# A minibinder on the helices of CnrH

The starting design was a 66-residue, three-helix minibinder set against the RNA polymerase sigma factor CnrH from Pirellulaceae.

Target sequence: MTFLRDRDLATFEQIVAAHETAVRAFVAVRIDDPFEAHDLAQEVFLLLWRRLEEIDLDQPLRPWLLAVAMNLVRQHRRKSRATPIGGNDGVLELLHDRIDSSDVVDGPVFVALERCLGKLDEAARQLIRWRYEDGLVIREICQRVGSGHSVVTMKLHRLRSLLFDCIQTNTQEAS

Starting binder: MSLKEEYEELVEFFGRIYKRARELGYSSRERAKLLLLMSIEFEERFFSESDEGYDEDDFIDYIASA

The predicted pose of the binder on its target:
Amino acid sequence: MTFLRDRDLATFEQIVAAHETAVRAFVAVRIDDPFEAHDLAQEVFLLLWRRLEEIDLDQPLRPWLLAVAMNLVRQHRRKSRATPIGGNDGVLELLHDRIDSSDVVDGPVFVALERCLGKLDEAARQLIRWRYEDGLVIREICQRVGSGHSVVTMKLHRLRSLLFDCIQTNTQEAS
Amino acid sequence: MSLKEEYEELVEFFGRIYKRARELGYSSRERAKLLLLMSIEFEERFFSESDEGYDEDDFIDYIASA
């Protein structure tokens, strides 16, 4: 359809005029910073422009635009919760990538987790098994190790933080 | 979105993933690794040493019951 390239700008401008207010309102109620909300809404329309030839213009366009906007809002929320020093939401992003696949417990992150679990001493691995494989509640674990509730919860917290850092390192090395 | 709404969305998303892993027949050991990853991600988003976050026990119970 060669004539569509000659009219792509006019078509794009008509779509923006029809949908910009709805897209901006959708983003604004979900993003607190008005500058970031403005930028995300603009990004929705930049994605529209780049994919204009892929879109079926005979179908309702607003659901597609709002789906794109929602994806950008989710991506923004992951970034805004990361630490300033090179933080990312690697585990959450991996799980987002797997929700539509048949292999939810397979892939590089699970290989990395297995390696990282292997680096823990046996007491730490046993604590993980009790909590996550055997399904013990914290009180039951306290009884087994002879420690108070806050001691056990802080140990688990430190182990989860250590595993997070280890997994990040091991998945980046596989690149 | 409020912190409560973020928590509820994350719990629902993780619940769908955990339910899918059960439906696919993954062992309790494989599902334990999945729960551990979910707990790691939950902690990066919601736990605070100032005791204002959501309880990890409640989070795991909600996910495993999905």
């Amino acid at each position: 359809m060669t004539f569509l390239r000659d009219r792509d700008l006019a078509t794009f401008e008509q779509i923006v005029a029809a949908h910009e207010t709805a897209v901006r309102a959708f983003v604004a109620v979900r993003i607190d910073d008005p500058f970031e909300a403005h930028d995300l809404a603009q990004e929705v329309f930049l994605l529209l422009w780049r994919r204009l030839e892929e879109i079926d213009l005979d179908q309702p366009l607003r659901p597609w635009l709002l789906a794109v906007a929602m994806n950008l809002v989710r991506q923004h929320r992951r970034k805004s919760r990361a630490t300033p020093i090179g933080g990312n939401d690697g585990v959450l992003e991996l799980l987002h990538d797997r929700i539509d696949s048949s292999d939810v417990v397979d892939g590089p992150v699970f290989v990395a987790l297995e390696r990282c679990l292997g680096k823990l001493d046996e007491a730490a691995r046993q604590l993980i098994r009790w909590r996550y494989e055997d399904g013990l509640v914290i009180r039951e674990i306290c009884q087994r190790v002879g420690s108070g509730h806050s001691v056990v919860t802080m140990k688990l917290h430190r182990l989860r933080s250590l595993l997070f850092d280890c997994i990040q390192t091991n998945t980046q090395e596989a690149s | 979105m409020s912190l409560k709404e973020e928590y509820e969305e994350l719990v629902e998303f993780f619940g769908r993933i955990y339910k899918r892993a059960r439906e696919l027949g993954y062992s309790s050991r494989e599902r334990a690794k999945l729960l551990l990853l979910m707990s790691i991600e939950f902690e990066e988003r919601f736990f605070s040493e100032s005791d204002e976050g959501y309880d990890e026990d409640d989070f795991i119970d909600y996910i495993a019951s999905a």

The binder's first helix lay along target Leu92, Leu95 and Ile99. Its second crossed a largely hydrophobic surface including target Phe110, Tyr132 and Phe164, and an acidic stretch leading into the third met target Arg131 and Arg160. All structures and binding effects here, however plausible, were computed rather than measured.

Each variant was compared with its parent, the best design up to that point. Mutations always refer to the binder.

## The first loop and the polar edges

The first variant was Phe13Glu + Tyr26Trp. Phe13 had touched target Leu92, Leu95, His96 and Ile99, and Tyr26, in the first loop, target Val104 and Val105. Per the model, the pair probably raised affinity, and this became the parent. Glu13 packed only against Leu92, but Trp26 added target Ile99 and Phe110. The larger ring may have filled that hydrophobic patch better, though neither mutation was tested alone.

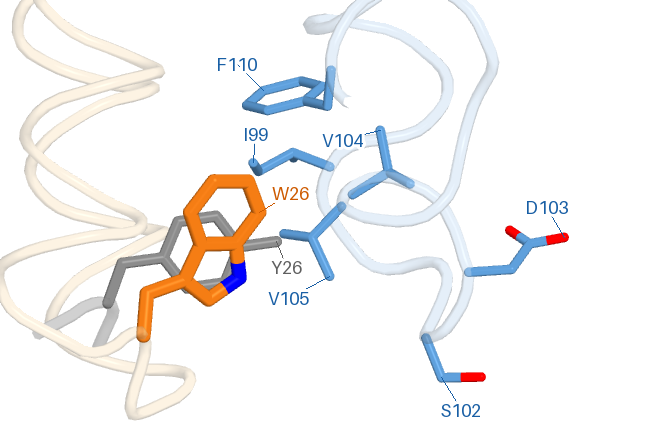
Tyr26Trp, with the old side chain gray, the new one orange, and target residues including Ile99, Val104, Val105 and Phe110 blue. Here and below, any dashes link polar atoms that lie close in one sampled model; the text follows the consensus of the predictions, so the two can differ.

Trp26Met + Arg45Val + Asp57Met replaced that tryptophan, an arginine grazing target Arg78 and Leu92, and an aspartate paired with target Arg131. Predicted affinity afterward was reduced. Met26 kept only target Val104, Val45 made little contact, and Met57 lacked the salt bridge. Lost packing and lost charge pairing could both have contributed.

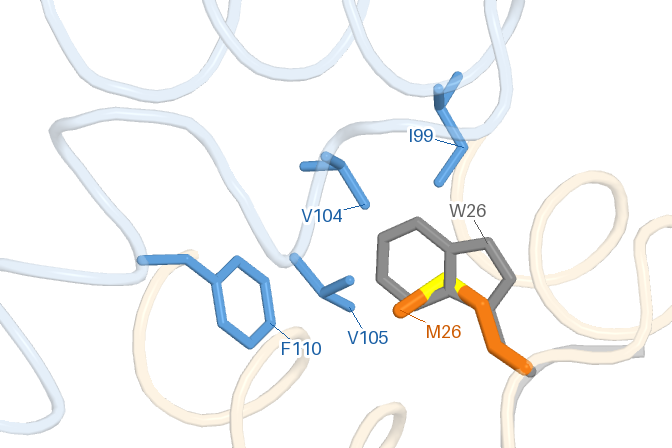
Trp26Met near target Ile99, Val104 and Phe110, with the parent overlaid on the new pose.

Glu44Ala shortened a second-helix residue that touched target Arg78 and Phe164 and paired with target Arg81. The parent's computed affinity was retained, and the mutation was not adopted. Ala44 merely brushed Phe164, suggesting that the glutamate's contacts had been worth little.

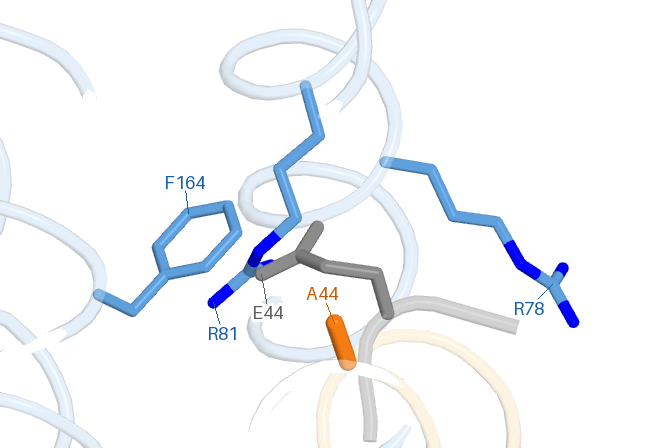
Glu44Ala beside target Arg78, Arg81 and Phe164.

## The central helix and its neighbors

In Leu36Lys + Glu43Asp + Glu56Arg, the leucine had sat among target Leu113, Ile128, Tyr132 and Leu163, and both glutamates had paired with target Arg160. Once these mutations were made, the modelled interaction was severely undermined. No reliable pose emerged, so contacts could not explain the loss. Burying a lysine and bringing two arginines together were both plausible costs.

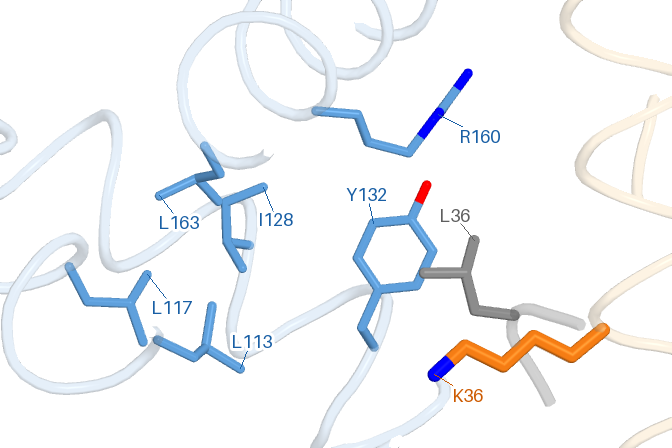
Leu36Lys among target Leu113, Ile128, Tyr132 and Leu163.

Ile17Leu + Leu36Pro + Glu44Arg changed the same leucine, the glutamate beside target Arg81, and an isoleucine resting on target Leu95 and Ile99. If these were introduced, binding was predicted to weaken greatly. The binder again could not be placed with confidence. Proline, lacking a backbone amide hydrogen, may have disrupted the central helix.

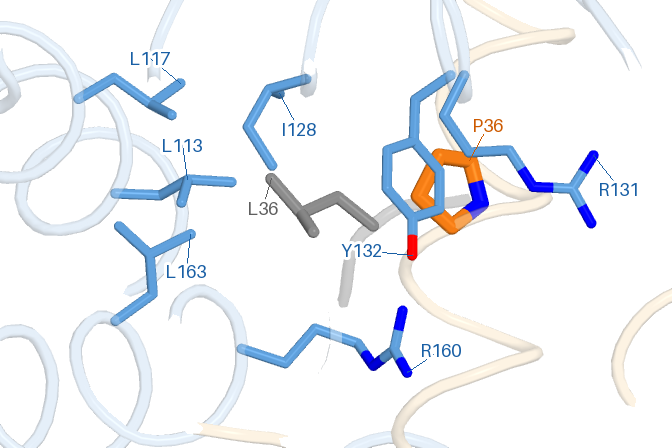
Leu36Pro near target Leu113, Ile128 and Tyr132, with the variant overlaid on the parent's pose.

Glu41Ile + Phe42Leu + Glu43Gln altered consecutive positions. Glu41 had touched target Gly90 and Val91, Phe42 had no lasting contact, and Glu43 had engaged target His157 and Arg160. After these mutations, the binder was expected to bind more tightly, and it became the parent. Ile41 offered Val91 a nonpolar partner, Leu42 stayed off the target, and Gln43 hydrogen-bonded to target His157, Arg160 and Ser161. An amide both donates and accepts hydrogen bonds, which may have suited this site, but removing the charge beside Val91 could also explain the gain.

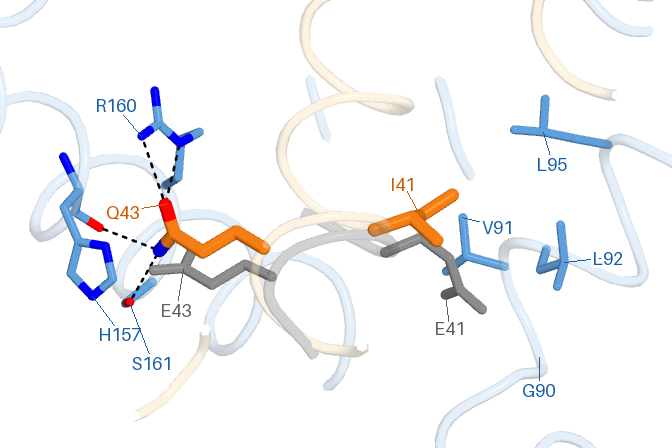
Glu43Gln and Glu41Ile with target Val91, His157, Arg160 and Ser161.

Glu30Ile + Glu56Asp + Ile60Val came next. Glu30 had touched target Val105, Glu56 target Tyr132 and Arg160, and Ile60 target Arg131 and Tyr132. Per the model, affinity probably did not change, and the parent stayed. Ile30 and Val60 kept the same partners, while Asp56 paired with both arginines, so the replacements seemed to do much the same jobs.

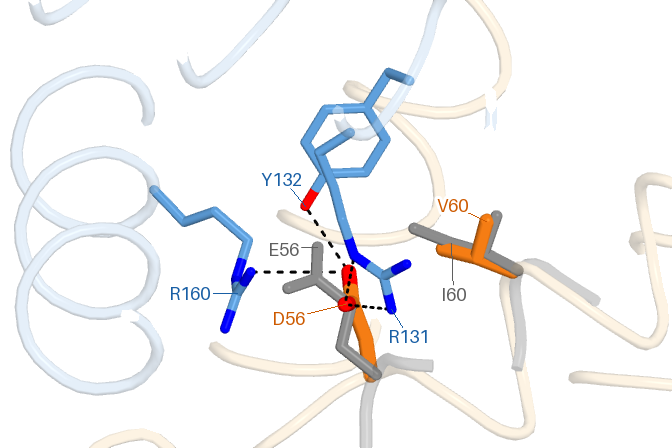
Glu56Asp and Ile60Val near target Arg131, Tyr132 and Arg160, with the parent overlaid on the new pose.

Leu34Phe + Leu36Tyr + Ser39Tyr put aromatic rings along the central helix. Leu34 had rested on target Leu95 and Phe110, Leu36 in its hydrophobic pocket, and Ser39 against target Tyr132. Predicted affinity afterward was sharply reduced. There was no dependable pose to inspect, but the rings may have been too bulky for this closely fitted face.

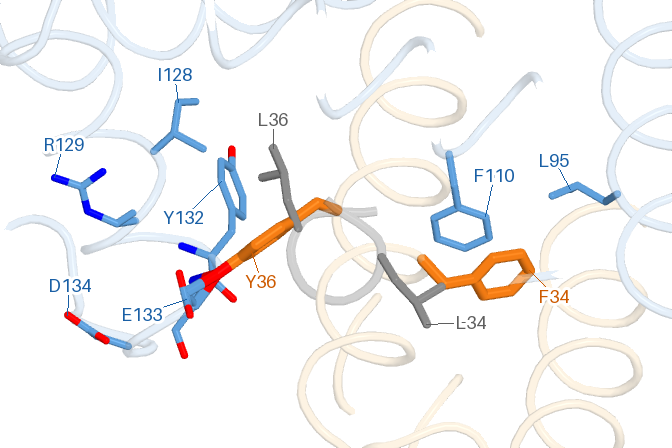
Leu36Tyr and Leu34Phe with target Leu95, Phe110, Ile128 and Tyr132.

Ile40Phe + Gln43Lys + Glu56Ala changed three neighbors of target Arg160, of which Ile40 also touched target Leu163 and Phe164. Computed affinity remained about level with the parent, which was kept. In a shifted pose, Lys43 lost the glutamine's hydrogen bonds and Ala56 the salt bridge. However, Phe40 reached target Ile85 and Ile167, and binder Asp57 paired with Arg160, so gains may have offset losses.

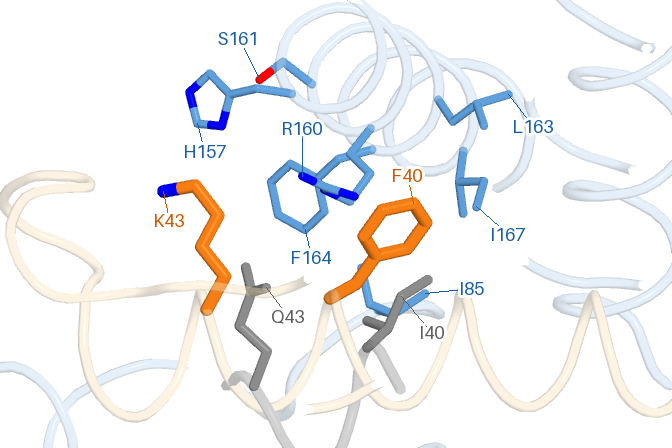
Ile40Phe and Gln43Lys with target Ile85, His157, Arg160, Phe164 and Ile167.

Leu35Ala trimmed a side chain lying against target Tyr132. Once it was made, the modelled interaction was strengthened, and this variant became the parent. Ala35 scarcely reached the tyrosine, while binder Ile60 gained target Gly135. The contacts did not clearly explain the benefit, though a smaller, helix-favoring residue may have eased crowding.

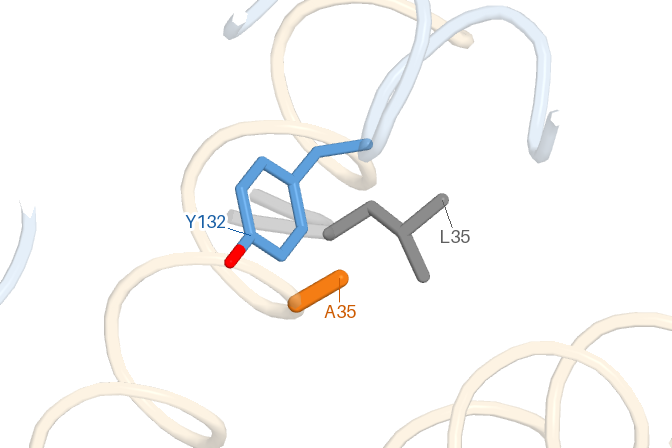
Leu35Ala beside target Tyr132.

## The first helix and adjoining hydrophobic patches

In Arg20Glu + Leu34Trp + Ile40Ala, the arginine had touched target Ile99 and paired with target Asp100. Leu34 had contacted target Leu95 and Phe110, and Ile40 target Arg160, Leu163 and Phe164. With these mutations introduced, binding was predicted to weaken greatly. The pose moved, Glu20 lost steady contact, Trp34 kept only Phe110, and Ala40 only Arg160. Repulsion from Asp100 and poorer hydrophobic packing were likely contributors.

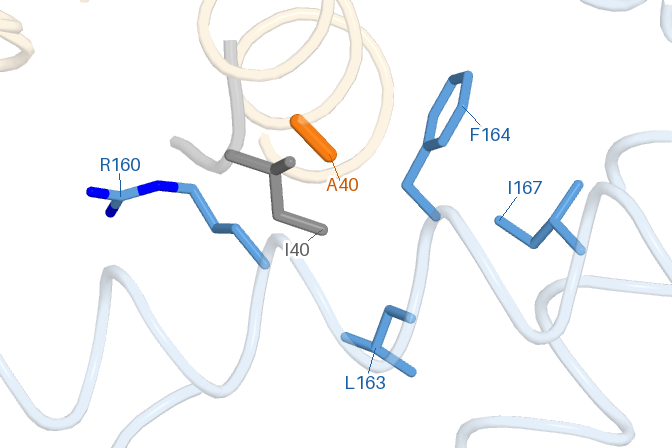
Ile40Ala near target Arg160, Leu163, Phe164 and Ile167.

Glu13Phe + Trp26Tyr + Glu44Arg restored two starting residues and reversed a charge. Glu13 had hydrogen-bonded to target His96, Trp26 had covered its hydrophobic patch, and Glu44 had paired with target Arg78. After these mutations, the binder was expected to bind far more loosely. The pose shifted, and although Phe13 recovered its original contacts, Tyr26 held only target Val105 and Arg44 lost the salt bridge. This fitted a preference for tryptophan, but repulsion between Arg44 and the target's arginines could also have mattered.

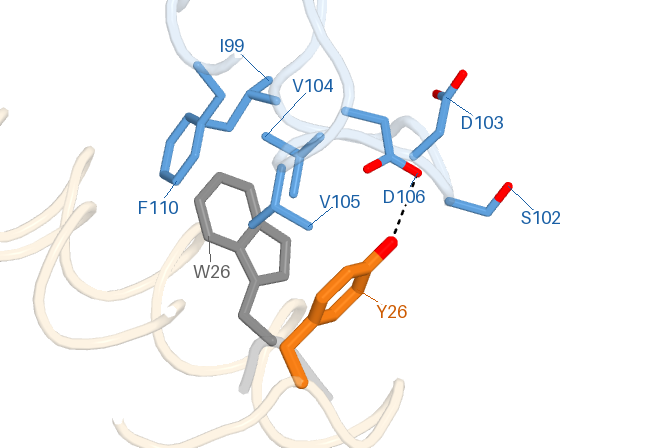
Trp26Tyr with target Ile99, Val104, Val105 and Phe110.

## The acidic loop and the third helix

Met38Leu + Glu52Lys changed a central-helix methionine with no lasting contact and a loop glutamate whose backbone hydrogen-bonded to target Thr153. Per the model, the pair probably lowered affinity. Leu38 only grazed target Leu95, and Lys52 target Arg51. The Thr153 bond disappeared, as did one between binder Asp55 and target His149, suggesting that the loop had been unsettled.

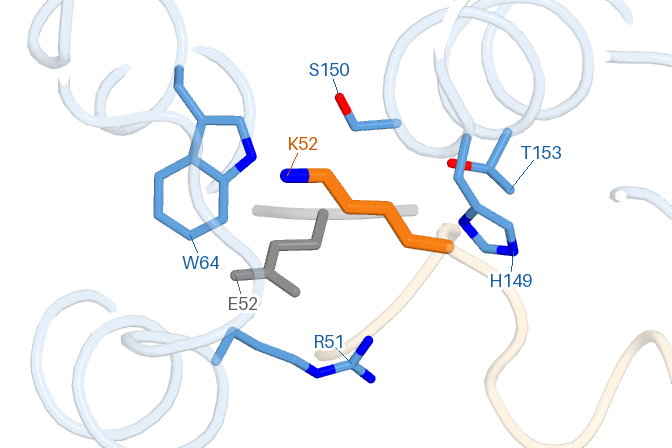
Glu52Lys near target Arg51, His149 and Thr153, with the parent overlaid on the new pose.

Arg20Ser + Glu44Asp + Phe47Tyr replaced the salt-bridge partners of target Asp100 and Arg78, along with a loop residue skimming target His157. Predicted affinity afterward was reduced. Tyr47 settled against His157, but both salt bridges were gone and the acidic loop lost contacts, which perhaps outweighed the new packing.

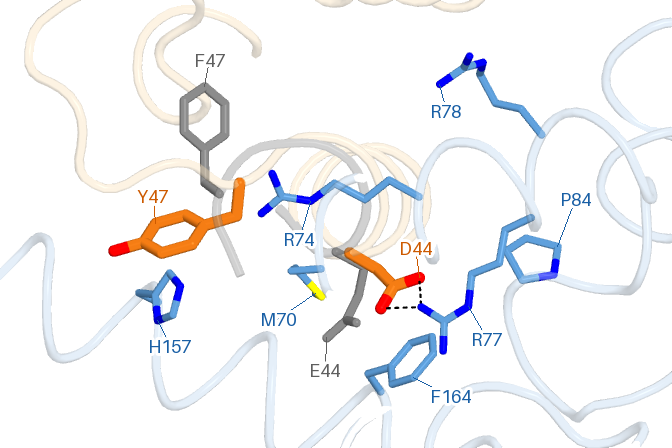
Glu44Asp and Phe47Tyr with target Arg74, Arg78, His157 and Phe164.

Ile60Tyr enlarged a third-helix residue touching target Arg131, Tyr132 and Gly135. Computed affinity was diminished relative to the parent. Tyr60 kept those partners, but the pose shifted, separating binder Glu56 from Arg131 and breaking binder Asp55's bond to target His149. The ring probably displaced the neighboring loop.

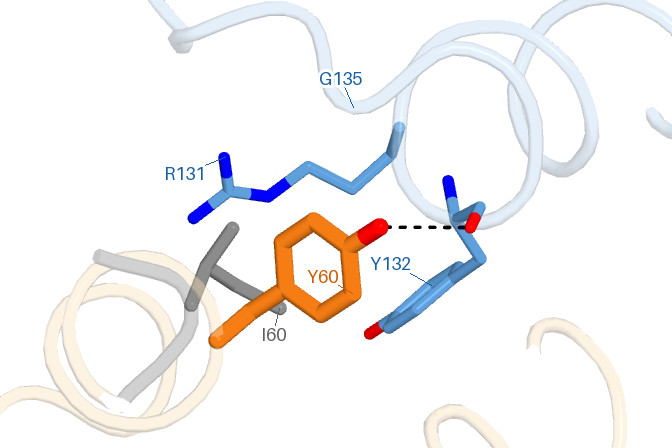
Ile60Tyr near target Arg131, Tyr132 and Gly135, with the parent overlaid on the new pose.

## The whole interface

The best design carried Phe13Glu + Tyr26Trp + Leu35Ala + Glu41Ile + Phe42Leu + Glu43Gln. It had a confidently modelled interface and was predicted to bind far better than the starting design.

Final binder: MSLKEEYEELVEEFGRIYKRARELGWSSRERAKLALLMSIILQERFFSESDEGYDEDDFIDYIASA

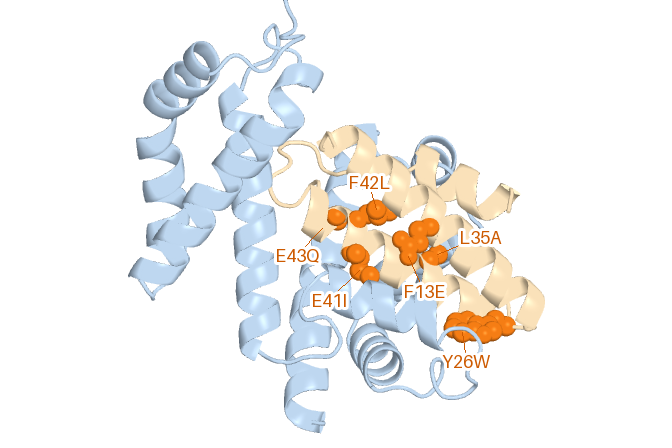
The final complex, with the target pale blue, the binder pale orange, and side chains that differ from the start as orange spheres.

The predictions favored a hydrophobic central helix, with binder Leu36 in the pocket around target Leu113 and Tyr132, a large nonpolar residue at 40 against target Phe164, and Ile41 on target Val91. Around it, they favored binder Trp26 over target Ile99 and Phe110, Gln43 bonding near target His157, Arg20 opposite target Asp100, and acidic side chains facing target Arg131 and Arg160. The small alanine at binder position 35 was the only gain traced to a single mutation.

They argued against tyrosine at binder position 60 and, from combined mutations only, against lysine, proline or tyrosine at 36, aromatic bulk at 34 and 39, smaller side chains at 26 and 40, and positive charge at 44, 52 or 56.